# Mutations in a minibinder against a DUF7674 domain-containing protein

The target was a DUF7674 domain-containing protein from Actinomycetes.

Target sequence: MAITAAQVPGLLVAASGWIAEAWQDAAEDNADPDSPGGRLGYLDAGAVVSRLADELAAGRTDGFDVLFDLVERLVTEGDDYVSELGVIGYLEGMQMDTVTSRGLDPEAFAPWLRPTSARYWAALHRFWESGTPIPDLRS

Starting binder sequence: SSLEEKKEKLIKMIEEEAEKVSDEGPPDRVIKYKAEVVKEVKNRLRRAESDEEILKVLEDGYEFMKDSPEFQEVMEKLIEAHRGS

Predicted starting complex, target first:
């Protein structure tokens, strides 16, 4: 049974304290009744990734196992929307300006990537380098 | 003009100007983020109760779009329109 957009907020709230805090700080601003699960899911992902970048910059990795387990579930167990959110909202977000503008190397996240996330991570790099389409790796 | 008229003008502007920013290429974070920032700005503008709240909404939208200079120009136009009204 696939993870739906409506279920994602509960998973984020149940995660580590800073993950839940990042989501809660954005909760009112990112509500949208006309979007999947009533949320602007990509803006929620941006808030979480922004806080992840702050944690990495401070040398804190508490909650990284929880977050990367959750991202792996989104990309492998999500419906069409949720799996794409995991790949583009979270994994791609971790490779982009949110992280690099802090002077961080996104590859610092590599040891934390779960198996399917790691394959998506590599596919994202190939996409930006050469335009190779990102495959659907769900089962 | 009244606060509601200002909000309605800005909502129309973002709808019109954001459509002019290129969406071509495969789906990626920038494309998804742009679509959601437009929705978020419109939703927050509808709730805004002061010129200061409107400005905060527009400045936040500008900051969210660091990866798209073309879209940041849209947000600058909205900020300028608000300050001139």
């Amino acid at each position: 049974m696939a993870i739906t957009a409506a279920q994602v907020p509960g998973l984020l709230v149940a995660a580590s304290g800073w993950i839940a805090e990042a989501w809660q700080d954005a909760a009112e601003d990112n509500a949208d009744p006309d979007s999947p699960g009533g949320r602007l899911g990509y803006l929620d992902a941006g808030a979480v990734v922004s806080r992840l970048a702050d944690e990495l910059a401070a040398g804190r990795t508490d909650g990284f196992d929880v977050l990367f387990d959750l991202v792996e579930r989104l990309v492998t167990e999500g419906d069409d929307y949720v799996s794409e959110l995991g790949v583009i909202g979270y994994l791609e977000g971790m490779q982009m300006d949110t992280v690099t503008s802090r002077g961080l190397d996104p590859e610092a996240f590599a040891p934390w990537l779960r198996p399917t996330s790691a394959r998506y991570w590599a596919a994202l790099h190939r996409f930006w380098e050469s335009g190779t389409p990102i495959p659907d790796l769900r089962s | 003009s009244s606060l509601e008229e200002k909000k309605e003008k800005l909502i129309k502007m973002i709808e019109e100007e954001a459509e002019k920013v290129s969406d071509e290429g495969p789906p990626d974070r920038v494309i998804k983020y742009k679509a959601e920032v437009v929705k978020e700005v419109k939703n927050r503008l509808r709730r805004a109760e002061s010129d200061e709240e409107i400005l905060k909404v527009l400045e936040d939208g500008y900051e969210f779009m660091k990866d798209s200079p073309e879209f940041q120009e849209v947000m600058e136009k909205l900020i300028e329109a608000h300050r001139g009204s």

All structures and changes in binding reported here were computed, and none was measured.

## Design 1: K39F, D67R

With K39F and D67R, the binder was predicted to be a looser partner than the starting design, which served as the first reference. In binder helix 2, Lys39 had hydrogen bonded to target Ser35 and rested against Leu40, whereas Phe39 only grazed Ser35. In a binder loop, Arg67 replaced an acid close to target Asp97 and reached target Gln95, Met96 and Trp128. The binder also docked differently, so neither mutation could be blamed alone.

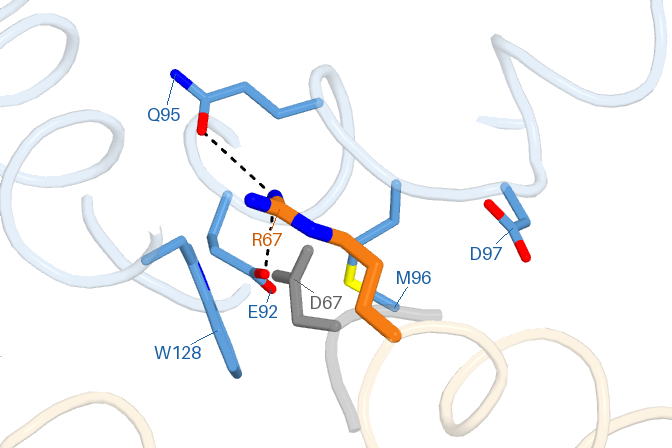
D67R near target Gln95, Met96, Asp97 and Trp128, with the old binder laid onto the new pose (old side chain gray, new one orange, target residues blue). Dashes in these pictures mark polar contacts in a single prediction; the text counts only contacts that most of the models share.

## Design 2: K32I, D67Y

The K32I, D67Y variant had lower predicted affinity than the reference. In binder helix 2, Ile32 still met target Tyr42 but could not reproduce the lysine's salt bridge to target Glu84. Binder Tyr67 lay against target Met96. The lost charge pair may have outweighed any relief from removing the acid near target Asp97.

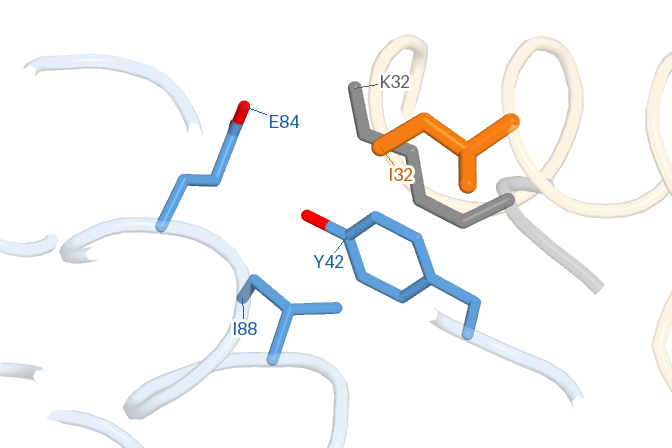
K32I beside target Tyr42, Glu84 and Ile88.

## Design 3: Y33V

For Y33V, the computed call was worse binding. Binder Tyr33, in helix 2, had leaned on target Tyr42. Valine kept that contact and also met target Glu84 and Ile88, but with the binder in a different pose. The large ring may have helped to seat this version of the binder.

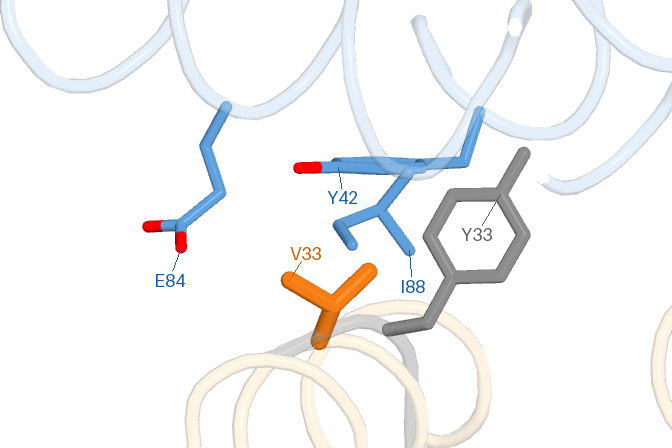
Y33V with target Tyr42, Glu84 and Ile88, the old binder laid onto the new pose.

## Design 4: D28M, E36I, E40I

Calculations indicated that D28M, E36I and E40I strongly disfavored complex formation. All three removed acids from binder helix 2: Asp28 had touched target Trp128, Glu36 had hydrogen bonded to the backbone of target Gly41, Tyr42 and Leu43, and Glu40 had sat near target Asp29. An isoleucine side chain cannot form hydrogen bonds, which suggested a cost at position 36, but the variant could not be placed reliably.

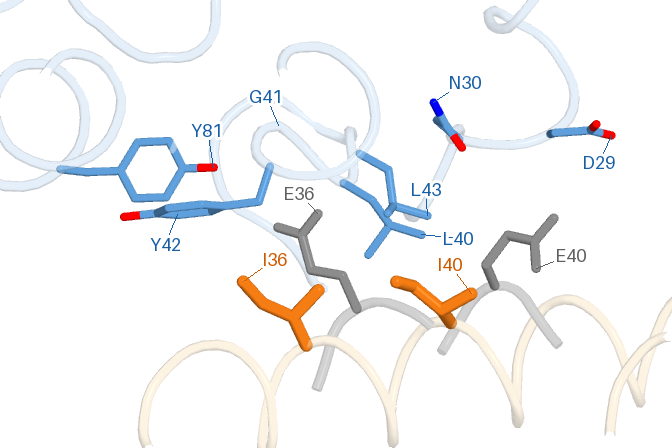
E36I and E40I with target Asp29 and Leu40 through Leu43.

## Design 5: E36N, R44V

Following E36N and R44V, the target was expected to be bound far worse than by the reference. Binder Asn36 offered a shorter, neutral group to the target backbone, and Val44, further along helix 2, could not replace the arginine's salt bridge to target Asp29. Either loss could have mattered, and no dependable complex emerged to distinguish them.

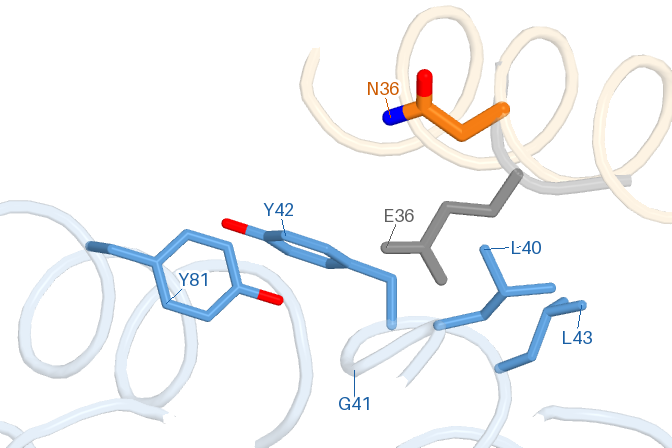
E36N near target Gly41, Tyr42 and Leu43, with the variant laid onto the reference pose.

## Design 6: P26V, R44Y, R47H

Per the model, P26V, R44Y and R47H probably lowered affinity sharply. Binder loop residue Pro26 had touched target Phe127, while binder Arg44 and Arg47 in helix 2 had both paired with target Asp29. Tyrosine and a mostly neutral histidine would presumably complement that acid poorly, though the docking was too uncertain to show new contacts.

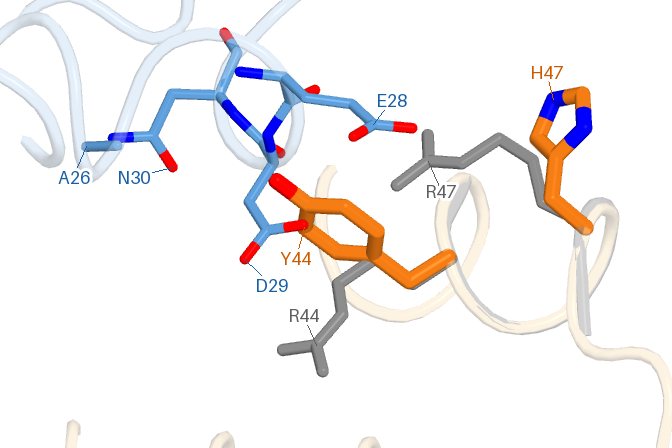
R44Y and R47H near target Glu28 and Asp29, with the variant laid onto the reference pose.

## Design 7: P26W, K39P, D67M

Introducing P26W, K39P and D67M gave a much looser predicted partner. The replaced binder residues had lain by target Phe127, Ser35 and Asp97, respectively. Proline lacks the backbone hydrogen that a helix needs, so Pro39 may have distorted binder helix 2. With no trustworthy pose, the two loop mutations could not be excluded.

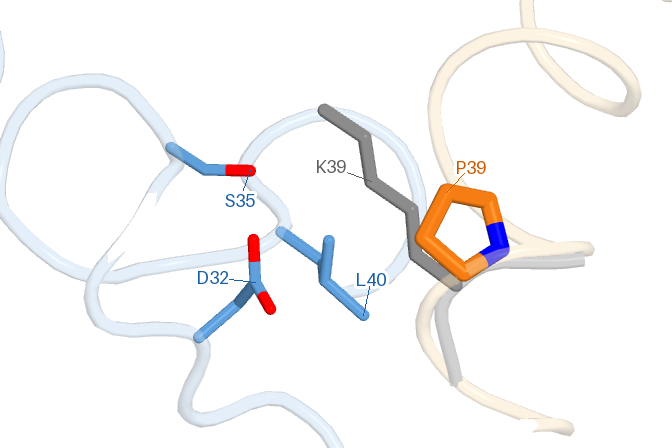
K39P near target Asp32, Ser35 and Leu40, with the variant laid onto the reference pose.

## Design 8: D28K, R29Y

The D28K, R29Y variant had higher predicted affinity than the reference. At the start of binder helix 2, Lys28 exchanged the aspartate's contact with target Trp128 for Ile88, Phe127 and Ile134, plus a backbone hydrogen bond to target Glu92. Binder Tyr29 lost the arginine's hydrogen bond to target Thr98, kept its backbone bond to Glu92, and spread over target Gly93 and Met96. Binder Pro27 also settled against target Met96 and Trp128.

Fuller coverage of this largely nonpolar patch was a plausible explanation. Both mutations were carried forward in the new reference.

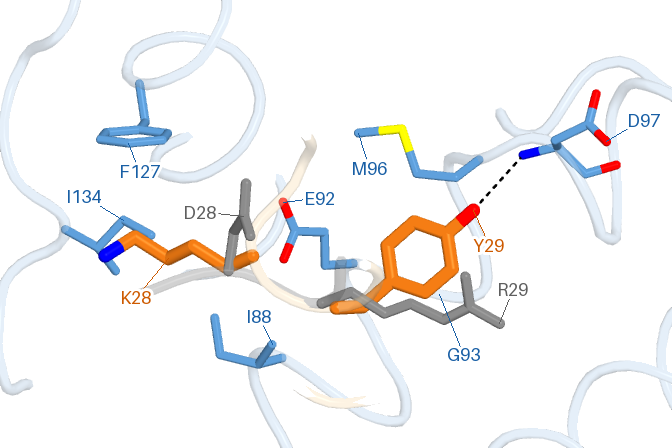
R29Y and D28K among target Ile88, Glu92, Gly93, Met96 and Phe127.

## Design 9: E40Q

For E40Q, the computed call was far better binding. Binder Glu40, midway along helix 2, had held a negative charge close to target Asp29. Glutamine preserved the contacts with target Leu40 and Leu43, lay against Asp29 and hydrogen bonded to target Asn30. A neutral amide of nearly the same size apparently removed repulsion while adding a polar contact. This design became the reference.

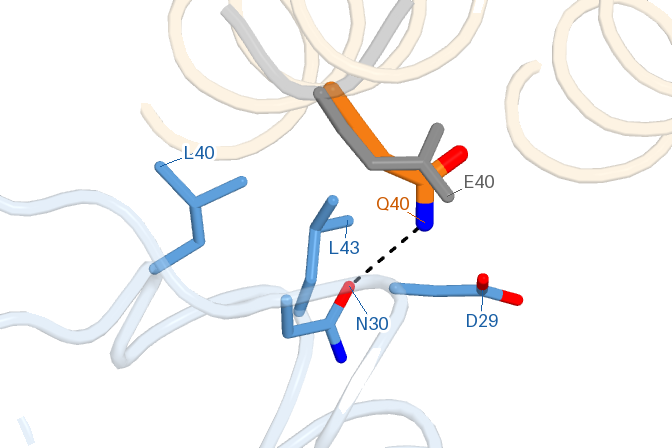
E40Q with target Asp29, Asn30, Leu40 and Leu43.

## Design 10: Y29F, R44H, R47E

Calculations indicated that Y29F, R44H and R47E strongly disfavored the complex. Binder Phe29 retained the tyrosine's contacts. Binder His44 traded the salt bridge with target Asp29 for a hydrogen bond to its backbone, and binder Glu47 found no lasting partner where arginine had brushed target Glu28 and Asp29. Losing positive charge beside these acids seemed the likelier cause.

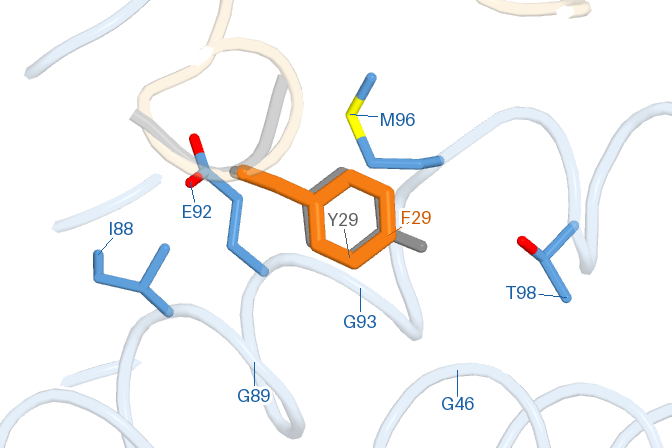
Y29F against target Ile88, Glu92, Gly93 and Met96.

## Design 11: E36D, K39Q

Following E36D and K39Q, the target was expected to be bound about as well as by the reference. Although shorter, binder Asp36 kept the hydrogen bonds to the backbone of target Gly41, Tyr42 and Leu43. Binder Gln39 stayed against target Leu40 but lost the bond to Ser35, seemingly at little cost. Neither mutation was carried forward.

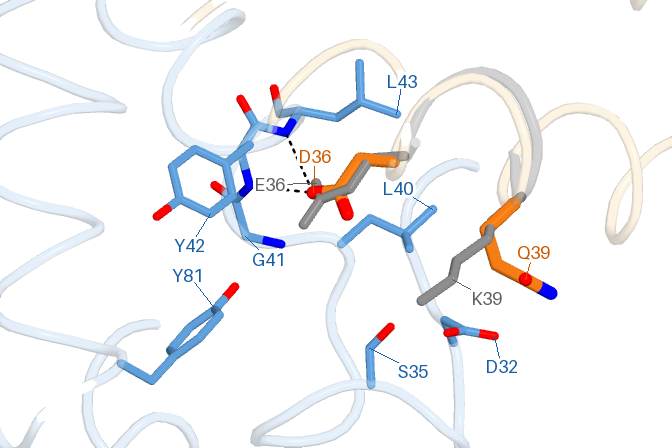
E36D and K39Q with target Ser35 and Leu40 through Leu43.

## Design 12: E36L

Per the model, E36L probably caused a large drop in affinity. Binder Leu36 still touched target Tyr42 and Leu43, but the hydrogen bonds to the target backbone vanished, as did the bond from binder Tyr29 to target Glu92. New salt bridges from binder Lys39 and Arg47 to target Asp32 and Glu28 did not compensate.

Target Gly41 through Leu43 begin a helix, where exposed backbone NH groups typically welcome a carboxylate. This single mutation suggested that capping that helix anchored the binder.

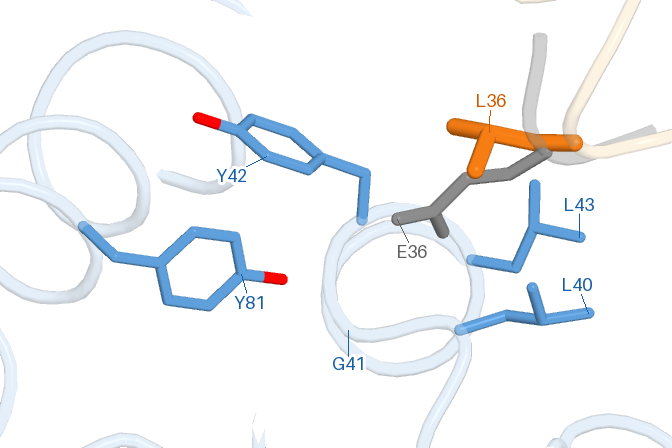
E36L beside target Leu40, Gly41, Tyr42 and Leu43.

## Design 13: K32S, E36D, Q40E

With K32S, E36D and Q40E, the binder was modelled as a much looser partner. Binder Ser32 lacked the salt bridge to target Glu84, binder Glu40 lost the bond to target Asn30, and binder Asp36 no longer bonded to target Leu43. The pose also shifted. Since Asp36 had been tolerated in design 11, reversing E40Q was the stronger suspect, perhaps alongside K32S.

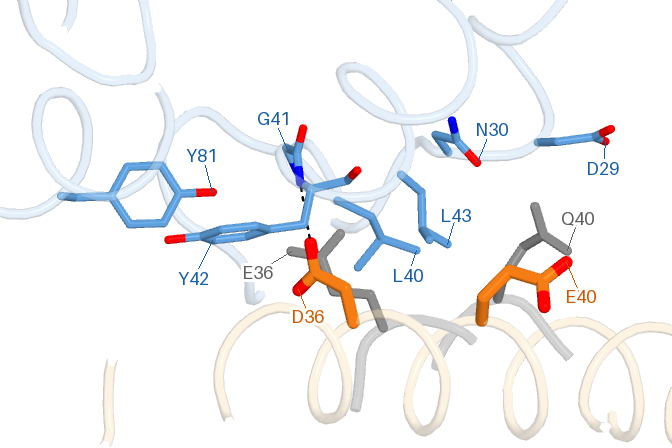
E36D and Q40E with target Asp29, Asn30 and Leu40 through Leu43.

## Design 14: Y33V

On the current reference, Y33V gave similar predicted affinity. Binder Tyr33 had contacted target Tyr42, Leu43 and Gly46, whereas valine only skimmed the first two. Binder Tyr29 additionally reached target Gly89. The contrast with design 3 suggested that the mutations acquired since then had made the ring at position 33 dispensable. The reference was unchanged.

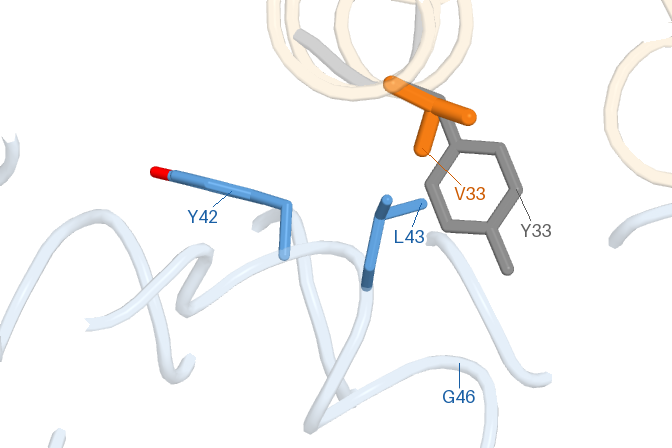
Y33V near target Tyr42, Leu43 and Gly46.

## Design 15: K32H, E36K, K39R

For K32H, E36K and K39R, the computed call was far worse binding. Binder Lys36 put a positive charge where an acid had accepted hydrogen bonds from the target backbone, and His32 probably weakened the pairing with target Glu84. Binder Arg39 conserved its charge. These remained chemical inferences, because the binder's placement was unresolved.

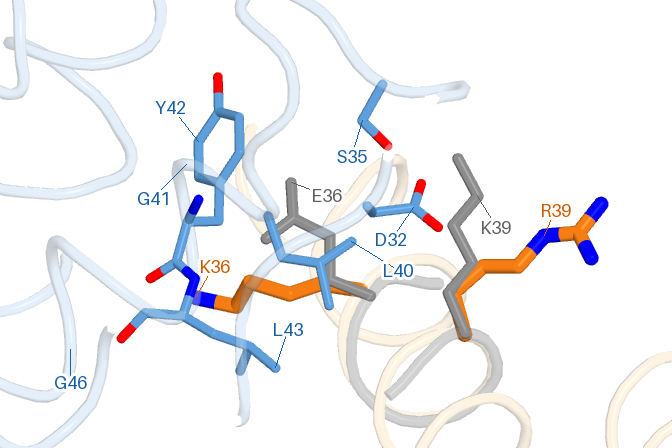
E36K and K39R near target Ser35 and Leu40 through Leu43, with the variant laid onto the reference pose.

## Design 16: P26L, Y33V, K66S

Calculations indicated that P26L, Y33V and K66S favored complex formation. Binder position 26 had no persistent target contact before or after, and Val33 again made only glancing contact with target Tyr42 and Leu43. In a binder loop, Ser66 added a hydrogen bond to target Asp97, which lysine had simply rested against. That bond was the most visible explanation, though its effect was not isolated. All three mutations entered the new reference.

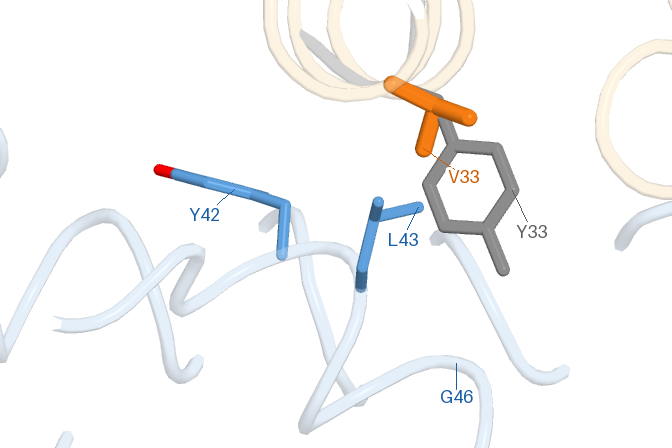
Y33V beside target Tyr42, Leu43 and Gly46.

## Design 17: V37L, S66A

Following V37L and S66A, the target was expected to be bound worse than by the reference. Despite its size, Leu37 in binder helix 2 made less contact with target Leu43 than valine had. Binder Ala66, lacking a hydroxyl, lost the hydrogen bond to target Asp97. This fitted a useful role for Ser66, although V37L may have shared the cost.

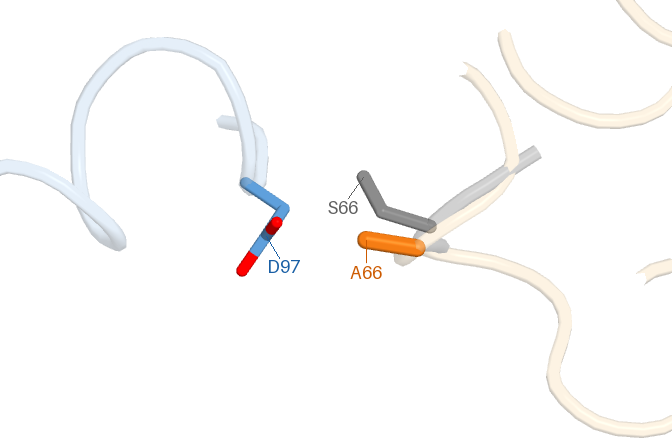
S66A next to target Asp97.

## Design 18: P27W, E36Y, S66Y

Per the model, P27W, E36Y and S66Y probably reduced affinity greatly. Binder loop residue Trp27 kept the proline's contacts with target Met96 and Trp128 and added Glu92. Binder Tyr36 hydrogen bonded to target Tyr81 instead of the helix backbone, and binder Tyr66 touched target Asp97 without the serine's bond. Aromatic bulk apparently could not replace well-placed polar groups.

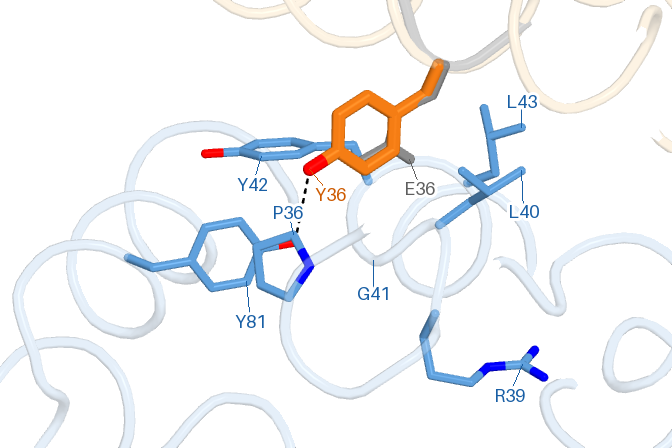
E36Y with target Leu40 through Leu43 and Tyr81.

## Design 19: Y29K, R44N, D67I

Introducing Y29K, R44N and D67I gave a looser predicted partner. Binder Lys29 kept most of the tyrosine's contacts but not target Gly89, and binder Asn44 lost the salt bridge to target Asp29. Binder Ile67 removed a like charge near target Asp97, yet the hydrogen bonds to that residue from binder positions 66 and 67 both disappeared. Any of these losses could have contributed.

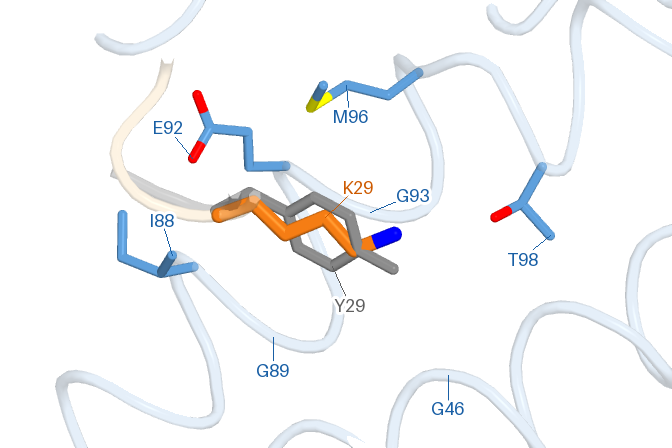
Y29K among target Ile88, Gly89, Glu92, Gly93 and Met96.

## The best design and what the predictions favor

Design 16 was the overall best, with far better predicted binding than the start and a confidently modelled interface. It carried P26L, D28K, R29Y, Y33V, E40Q and K66S.

Final sequence: SSLEEKKEKLIKMIEEEAEKVSDEGLPKYVIKVKAEVVKQVKNRLRRAESDEEILKVLEDGYEFMSDSPEFQEVMEKLIEAHRGS

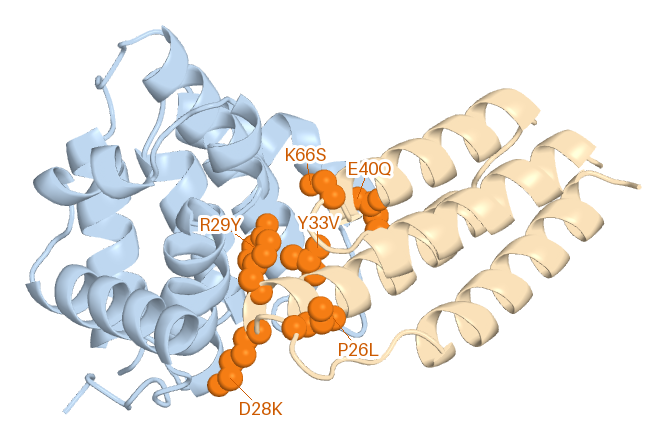
The final complex, with the target pale blue, the binder pale orange and the side chains that differ from the start as orange spheres.

The predictions favored an interface carried mainly by binder helix 2. Position 36 called for a carboxylate, glutamate or aspartate, facing the backbone of target Gly41 through Leu43. Binder position 40 favored neutral glutamine beside target Asp29 and Asn30. Single mutations supported the importance of both sites.

Evidence elsewhere came from combined mutations. It favored binder Lys32 and Arg44 opposite target Glu84 and Asp29, and binder Lys28 with an aromatic residue at 29 against the target surface from Ile88 to Met96. A small hydrogen-bonding side chain at binder position 66 appeared to suit target Asp97. Position 33 accepted valine only in the improved binder.

The predictions argued against replacing the acid at binder position 36 with a nonpolar, aromatic, amide or basic group, placing an acid at 40, removing the positive charges at 32 and 44, or putting proline in the middle of helix 2.